Designing a minibinder against a nucleotide pyrophosphohydrolase

The target is a nucleotide pyrophosphohydrolase from Candidatus Bathyarchaeota archaeon.

Target sequence: MDLRIFQNMMKERYGEEDKRRGAYFLFVVLSAEVGELADALKKEKSKNIEEELADIVFCCTALANYFEIDLEKALLSKYVEQTKEQISRKWGEPVEEWKGQNQ

Starting binder: SEEEDEEEEEELAEEVRELMRKLRRKKRKLEAEDEEEEEDEEDSEKDKIVRAVKIWIIDNLMKVLKFVAKQPINPEQMEEIIKAIRIVLKKL

Predicted structure:
């Protein structure tokens, strides 16, 4: 099943209710699943980890639907269409000002 | 009526204040557990990390609650947020 297809199915099932409850409600739900994942990692129970990862992805698709974001397109643009070196360069790029100061 | 609306708004504001107090209390309890641990075992380090994540979650929930309480938010949406935070608090 493709992520875009799953996201559209969740929009059909939950989209109207999620719009009514709001984005901050959806954030609170996601926060709960992050906490559950932390507990699952501590206990090292792979079934619980699997379930919490699925819940986190579900929450992400709900937020994406709320904001009308194509999550698959966002992932492709950010992590597939850029090389590992391009992504790392953006995070570890040197500060040019500091290099100049040492001369 | 305006009087009924004012009573609902004040009751909701009291719910927010009580929820804020519960969040602060849970945070302090987690911080106290962190200070009481003197073990060097690996399991103790995992417990500290999990508590740090839970404290971070509580901090963000309090930020959300403070922010939405200042917005002209729909009372129904505020009720849903309060209910959700209460559920999260019980799970932490």
């Amino acid at each position: 099943m493709d992520l875009r297809i799953f996201q559209n199915m969740m929009k059909e099932r939950y989209g109207e209710e999620d719009k009514r409850r709001g984005a901050y409600f959806l954030f609170v739900v996601l926060s709960a699943e992050v906490g559950e994942l932390a507990d699952a990692l501590k206990k090292e129970k792979s079934k619980n980890i699997e379930e919490e990862l699925a819940d986190i992805v579900f929450c992400c698709t709900a937020l994406a639907n709320y904001f009308e974001i194509d999550l698959e397109k966002a992932l492709l643009s950010k992590y597939v269409e850029q090389t590992k070196e391009q992504i790392s360069r953006k995070w570890g790029e040197p500060v040019e000002e500091w290099k100049g100061q040492n001369q | 009526s305006e009087e009924e609306d004012e009573e609902e708004e004040e009751e909701l504001a009291e719910e927010v204040r009580e929820l804020m107090r519960k969040l602060r209390r849970k945070k302090r309890k987690l911080e106290a557990e962190d200070e009481e641990e003197e073990e060097d075992e690996e399991d103790s380090e995992k417990d500290k990390i999990v508590r740090a994540v839970k404290i971070w979650i509580i901090d963000n929930l309090m930020k959300v609650l403070k922010f939405v309480a200042k917005q002209p938010i729909n009372p129904e949406q505020m009720e849903e947020i309060i209910k959700a935070i209460r559920i999260v608090l019980k799970k932490l």

Every structure and binding outcome here is a computational prediction, not a measurement.

Candidate 1. Each candidate is compared with its parent, the best binder so far. Against the starting binder, K54R likely ties on predicted binding. Lysine and arginine at this helix 2 position both form a salt bridge with target D39, so the pairing of charges is unchanged. The parent stays.

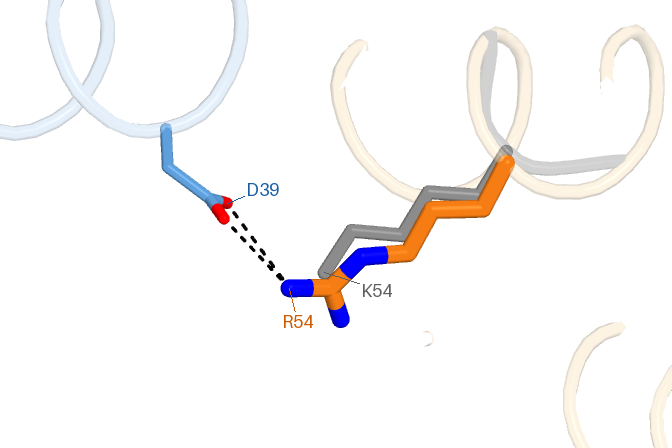
K54R beside target D39, with the old side chain gray, the new one orange and target residues blue. These views use one predicted model apiece and draw its polar contacts as dashes; the text follows the consensus of the predictions, so the two can differ.

Candidate 2. The replacement is I81T, and the predicted verdict is a gain. In helix 3, isoleucine rests against target F25; the smaller, polar threonine touches target Y24 and hydrogen-bonds to the F25 backbone. Binder Q77 shifts its backbone hydrogen bond from target R20 to K19, and binder V88 reaches target V28, so the benefit may come from a wider reseating. T81 is kept.

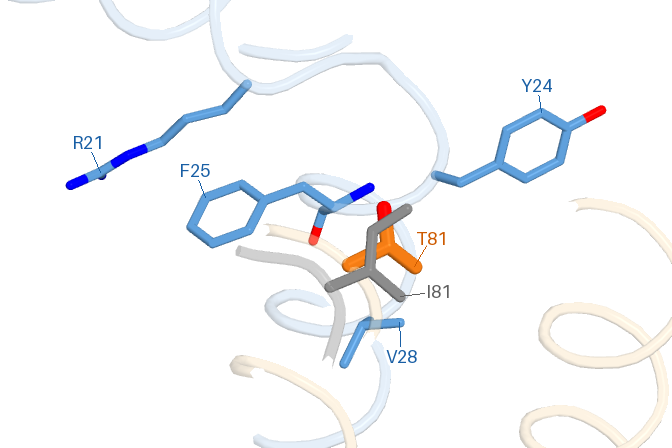
I81T with target R21, Y24, F25 and V28.

Candidate 3. Modeling suggests that with I49F the binder gains affinity. Isoleucine makes no lasting contact from this spot in helix 2, whereas phenylalanine reaches target A38 and L41. Covering that nonpolar patch apparently outweighs the loss of the bridge from binder K54 to target D39. F49 is carried forward.

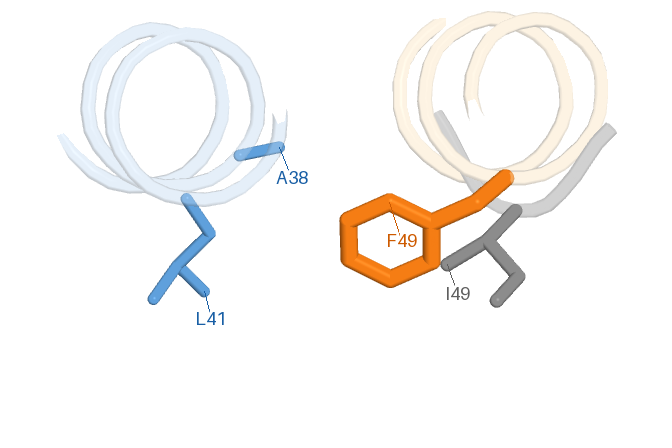
I49F with target A38 and L41.

Candidate 4. Following D47N+F67A+E80L, the binder is predicted to bind about as strongly as before. N47 turns a salt bridge with target K42 into a hydrogen bond, and A67 still touches target Y24. L80 gives up bridges to target R20 and R21 but lies against R21 and F25, while binder T81 loses its hydrogen bond. Gains and losses may cancel. The parent stays.

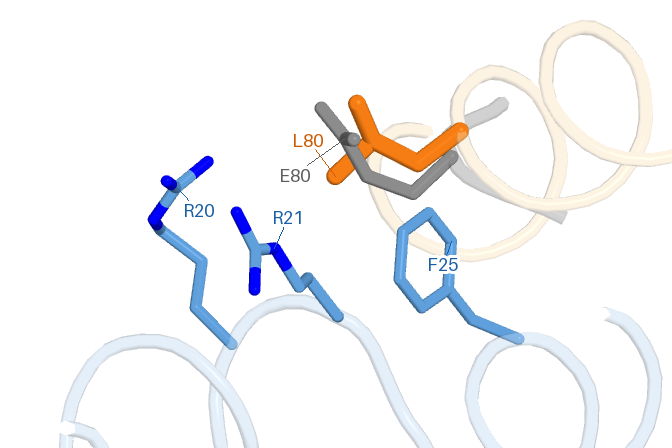
E80L with target R20, R21 and F25.

Candidate 5. Against the parent, K46R+K54R+E80K likely loses on predicted binding. R46 keeps the bridge to target E44 and R54 restores one to target D39. However, K80 puts a positive charge beside target R20 and R21, losing both bridges, and binder E76 also lets go of R20. Repulsion is a plausible cause, though E80K is not tested alone.

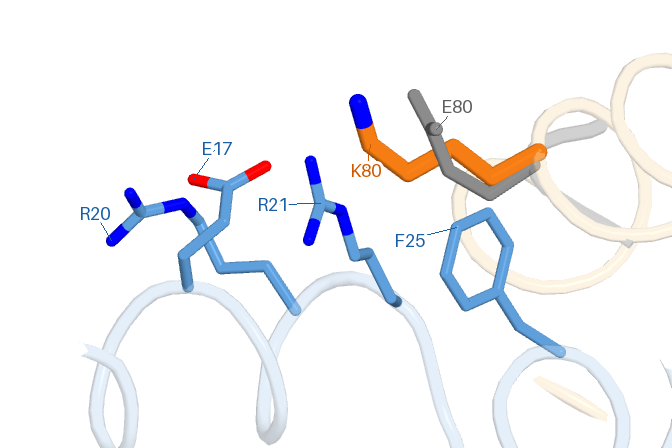
E80K with target E17, R20, R21 and F25.

Candidate 6. The replacements are D47P+F49Y+Q77T, and the predicted verdict is a large loss. No reliable binding arrangement emerges, so the new contacts cannot be read. Proline may disrupt helix 2 and cannot bridge to target K42, tyrosine adds a hydroxyl near a nonpolar patch, and threonine may be too short to reach the target K19 backbone.

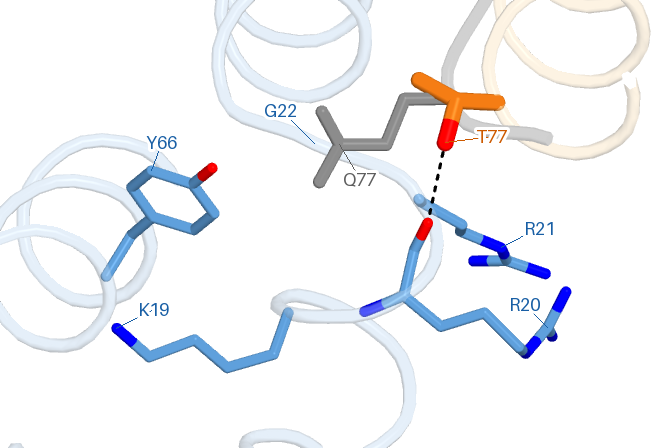
Q77T with target K19, R20, R21, G22 and Y66.

Candidate 7. Modeling suggests that with K54H the binder roughly retains its affinity. Lysine only grazes target D39, and histidine only grazes target G35 and D39. One marginal contact gives way to another, and the parent stays.

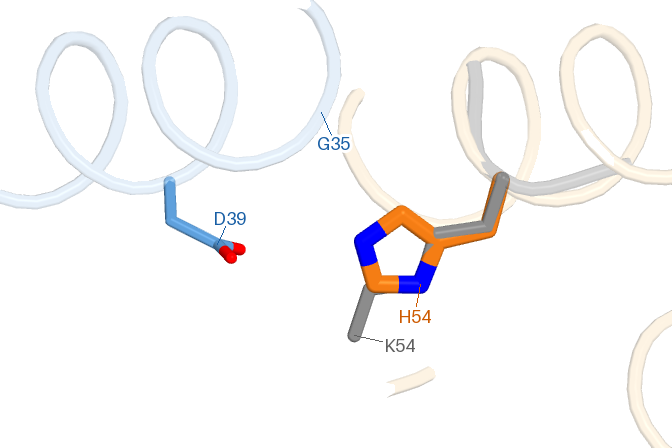
K54H with target G35 and D39.

Candidate 8. Following A32E, the binder is predicted to bind about as well as before. This position is in the binder's helix 1, where neither alanine nor glutamate steadily touches the target. The added charge has no evident partner and is not kept.

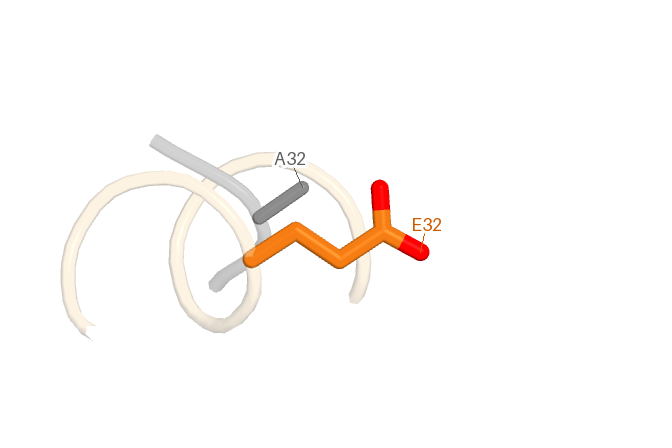
A32E, with no target residue near enough to draw.

Candidate 9. Against the parent, F49S+Q77M+E80D+T81Q likely loses heavily on predicted binding. The complex is too uncertain to inspect. Serine removes the ring covering target A38 and L41, methionine lacks the amide of Q77, and positions 80 and 81 change their reach toward target R21 and F25. Any of these could contribute.

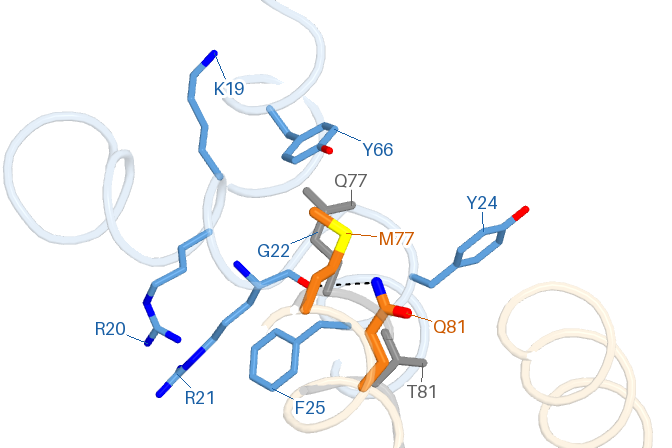
Q77M and T81Q with target K19, R20, R21, G22, Y24, F25 and Y66.

Candidate 10. The replacements are F49V+V53Y+K54R+E80Q, and the predicted verdict is a large loss. The binder has no dependable placement. Valine may fall short of target L41, tyrosine may crowd target A38, and glutamine cannot form salt bridges with target R20 and R21. K54R, neutral alone earlier, is the least likely cause.

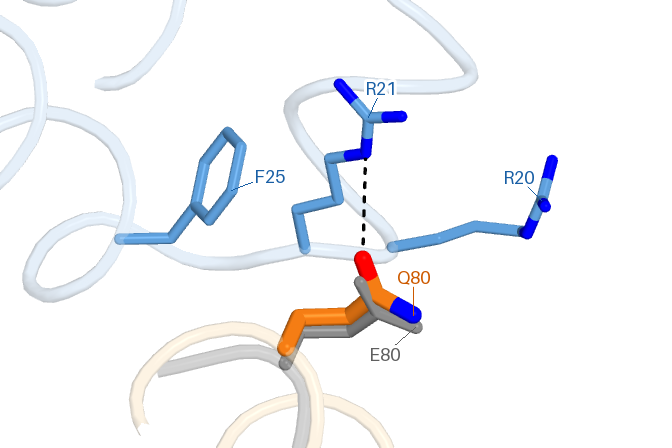
E80Q with target R20, R21 and F25.

Candidate 11. Modeling suggests that with V64L+F67L+Q77N+A84L the binder loses much of its affinity. The leucines reshape contacts with target Y24, F25, F27 and V28, while asparagine shortens the side chain that bonds to the target K19 backbone. Without a trustworthy complex, these effects cannot be separated.

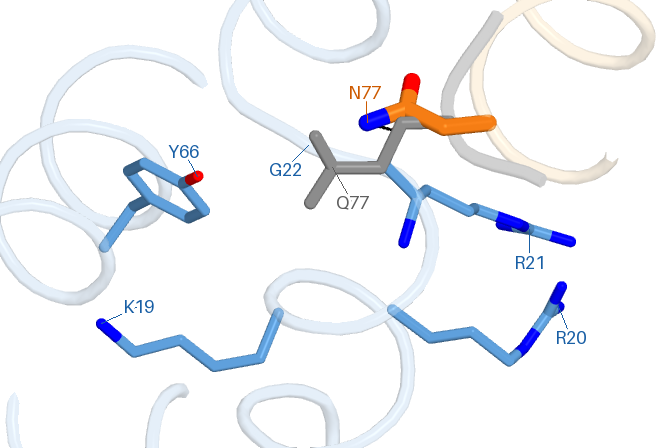
Q77N with target K19, R20, R21, G22 and Y66.

Candidate 12. Following I57V+F67A+A84L, the binder is predicted to bind more strongly. V57 stays on target S31 and A67 on target Y24, while L84 adds target V29 to its contacts with F25 and V28. Binder V53 and W56 reach target V34, and binder N60 hydrogen-bonds to S31, although binder T81 loses its contacts. Trimming two side chains and enlarging another may improve the fit, and A84L alone seems unlikely to explain candidate 11. All three are kept.

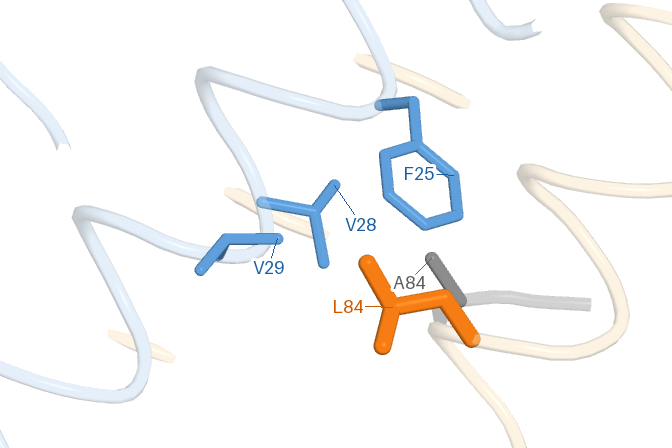
A84L with target F25, V28 and V29.

Candidate 13. Against the parent, L61A likely loses heavily on predicted binding. Leucine in helix 2 presses against target V28, which alanine no longer steadily reaches. Binder V64, I73 and Q77 also lose contacts, with target F27, Y24 and K19 respectively. This single replacement suggests that nonpolar bulk here supports the surrounding interface.

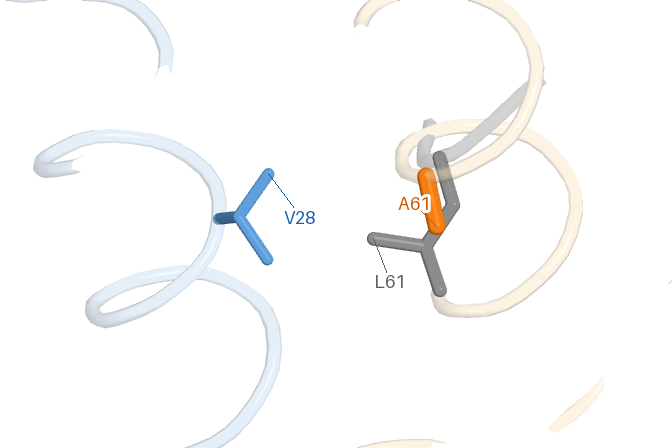
L61A with target V28.

Candidate 14. The replacements are K46L+F49L+V57T, and the predicted verdict is a large loss. L46 touches target K42 but cannot bridge to target E44, and L49 loses the hold on target A38. T57 still meets target S31. The missing charge and ring are plausible causes, and both affect the same end of the site.

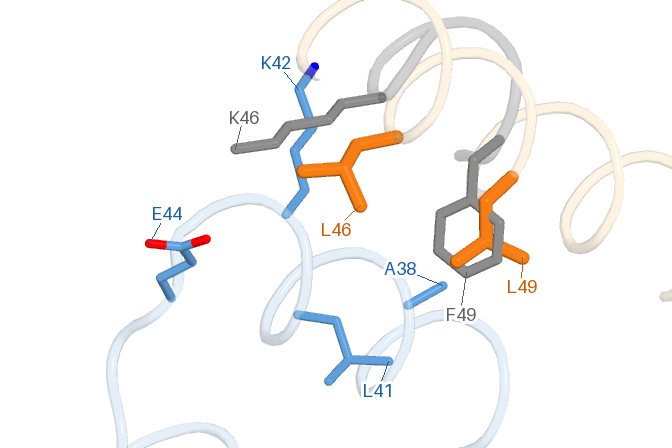
K46L and F49L with target A38, L41, K42 and E44.

Candidate 15. Modeling suggests that with V57Q+A67D+V88I the binder loses affinity. Q57 hydrogen-bonds to the target S31 backbone, D67 hydrogen-bonds to target Y24, and I88 touches target V28 as well as A32. Meanwhile, binder V53 and I73 leave target V34 and Y24. The new bonds may not repay the cost of stripping water from polar groups.

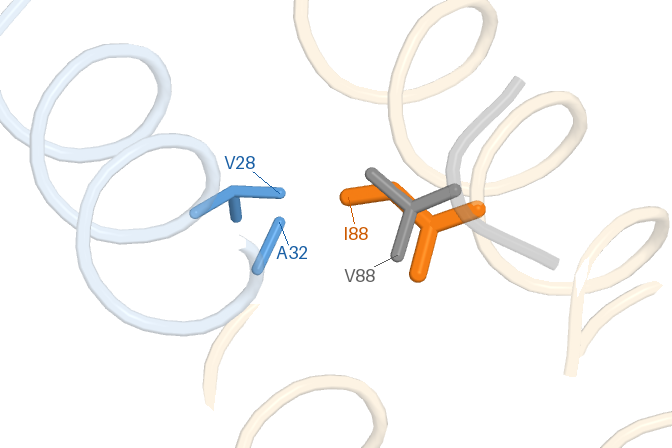
V88I with target V28 and A32.

Candidate 16. Following D43E+V68M, the binder is predicted to bind more strongly. In helix 2, E43 just brushes target K42, where aspartate has no lasting contact. M68 lies against target Y24 as valine does, while binder I73 leaves that ring. Longer side chains may fit better, but the contacts do not clearly explain the gain. Both are carried forward.

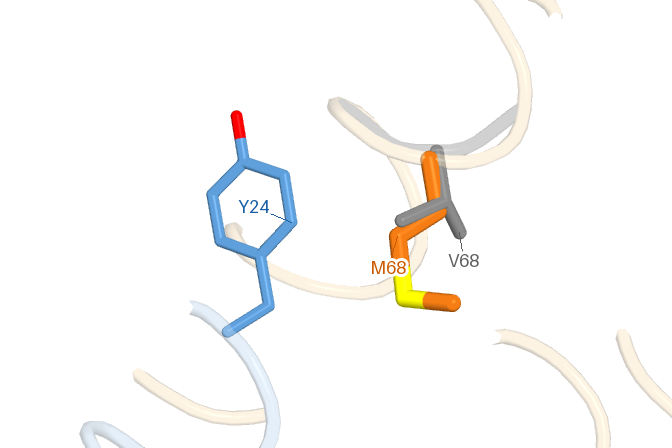
V68M with target Y24.

Candidate 17. Against the parent, V50K likely loses heavily on predicted binding. Valine in helix 2 rests against target K42, whereas lysine only skims target D39 and K42. The bridge from binder K46 to target E44 disappears, as do the contacts of binder F49 with target L41 and binder V53 with target V34. A long, positive side chain beside K42 probably unsettles this region.

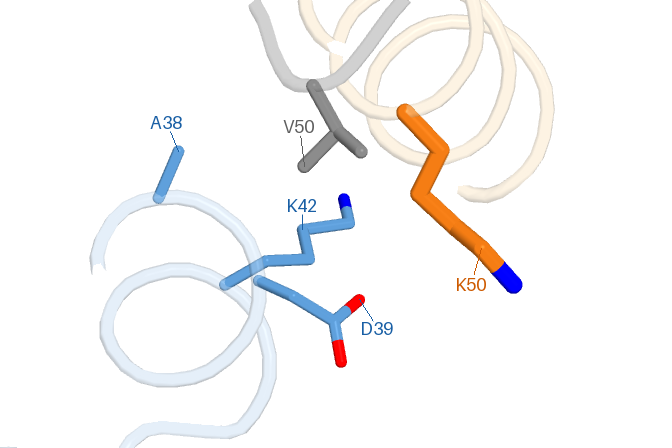
V50K with target A38, D39 and K42.

Candidate 18. The replacement is K54H, on the current parent, and the predicted verdict is neutral. Histidine now hydrogen-bonds to target D39, where lysine has no steady contact. The bond seems to add little by itself, and the parent stays.

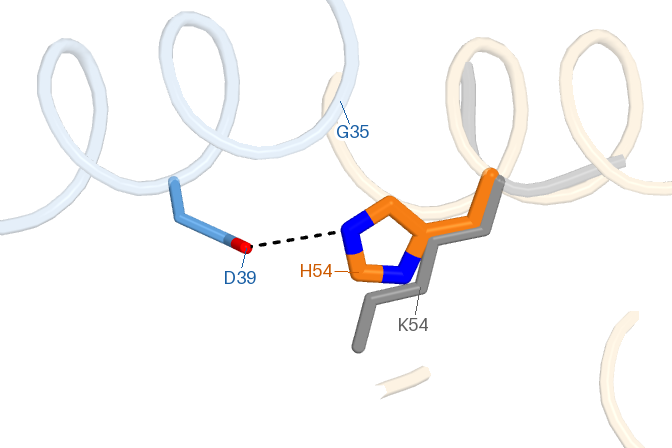
K54H with target G35 and D39.

Candidate 19. Modeling suggests that with K54H+L61M+E80L+L89N the binder gains affinity. H54 bonds to target D39, and M61 preserves the contact with target V28. L80 lies against target R21 and F25 without glutamate's salt bridge, and position 89 stays off the interface. Binder W56 gains target S31, while binder Q77 loses a hydrogen bond to the target R20 backbone. Since K54H alone is neutral, better nonpolar packing is a reasonable inference, but no single replacement can be credited. All four are kept.

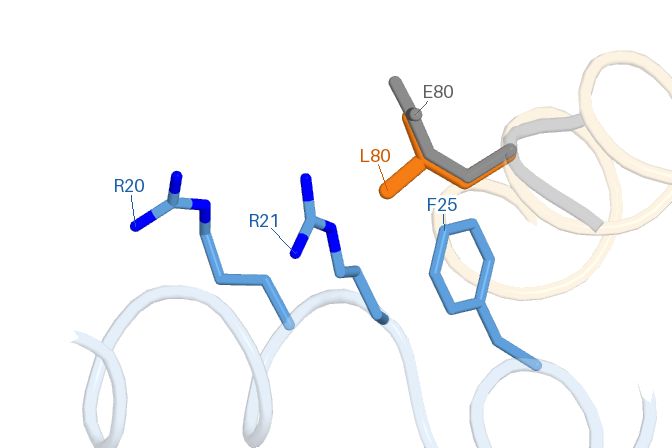
E80L with target R20, R21 and F25.

Candidate 19 is the best overall and is predicted to bind far better than the starting binder, with a confidently modeled interface. It carries D43E+I49F+K54H+I57V+L61M+F67A+V68M+E80L+I81T+A84L+L89N.

Final binder: SEEEDEEEEEELAEEVRELMRKLRRKKRKLEAEDEEEEEDEEESEKDKFVRAVHIWVIDNMMKVLKAMAKQPINPEQMELTIKLIRIVNKKL

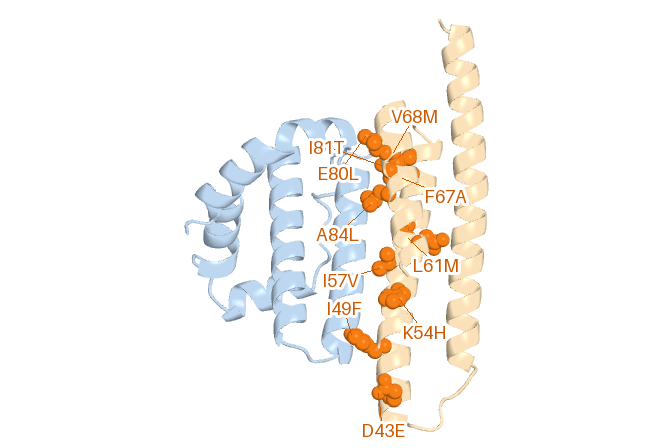
The final complex, with the target pale blue, the binder pale orange and side chains that differ from the start as orange spheres.

The predictions favor a largely nonpolar face on binder helices 2 and 3. Target Y24, F25, F27, V28 and V29 are covered by binder M61, V64, A67, M68, L80, L84 and I85. Position 61 wants a substantial nonpolar side chain, leucine or methionine, while 67 can be small. Further along, the favored arrangement places binder V53, W56, V57 and N60 around target S31 and V34, phenylalanine at 49 over target A38 and L41, and valine at 50 against target K42.

At the edges, the predictions favor complementary charges: binder K46 with target E44, binder D47 with target K42, and binder E76 with target R20. Glutamine at 77, beside target R21 and G22, seems worth keeping, although it is only ever replaced in combination. Position 54 accepts lysine, arginine or histidine.

The clearest things to avoid are alanine at 61 and lysine at 50. Evidence from combined replacements also argues against removing phenylalanine at 49, putting a positive charge at 80, or trading nonpolar packing for extra hydrogen bonds.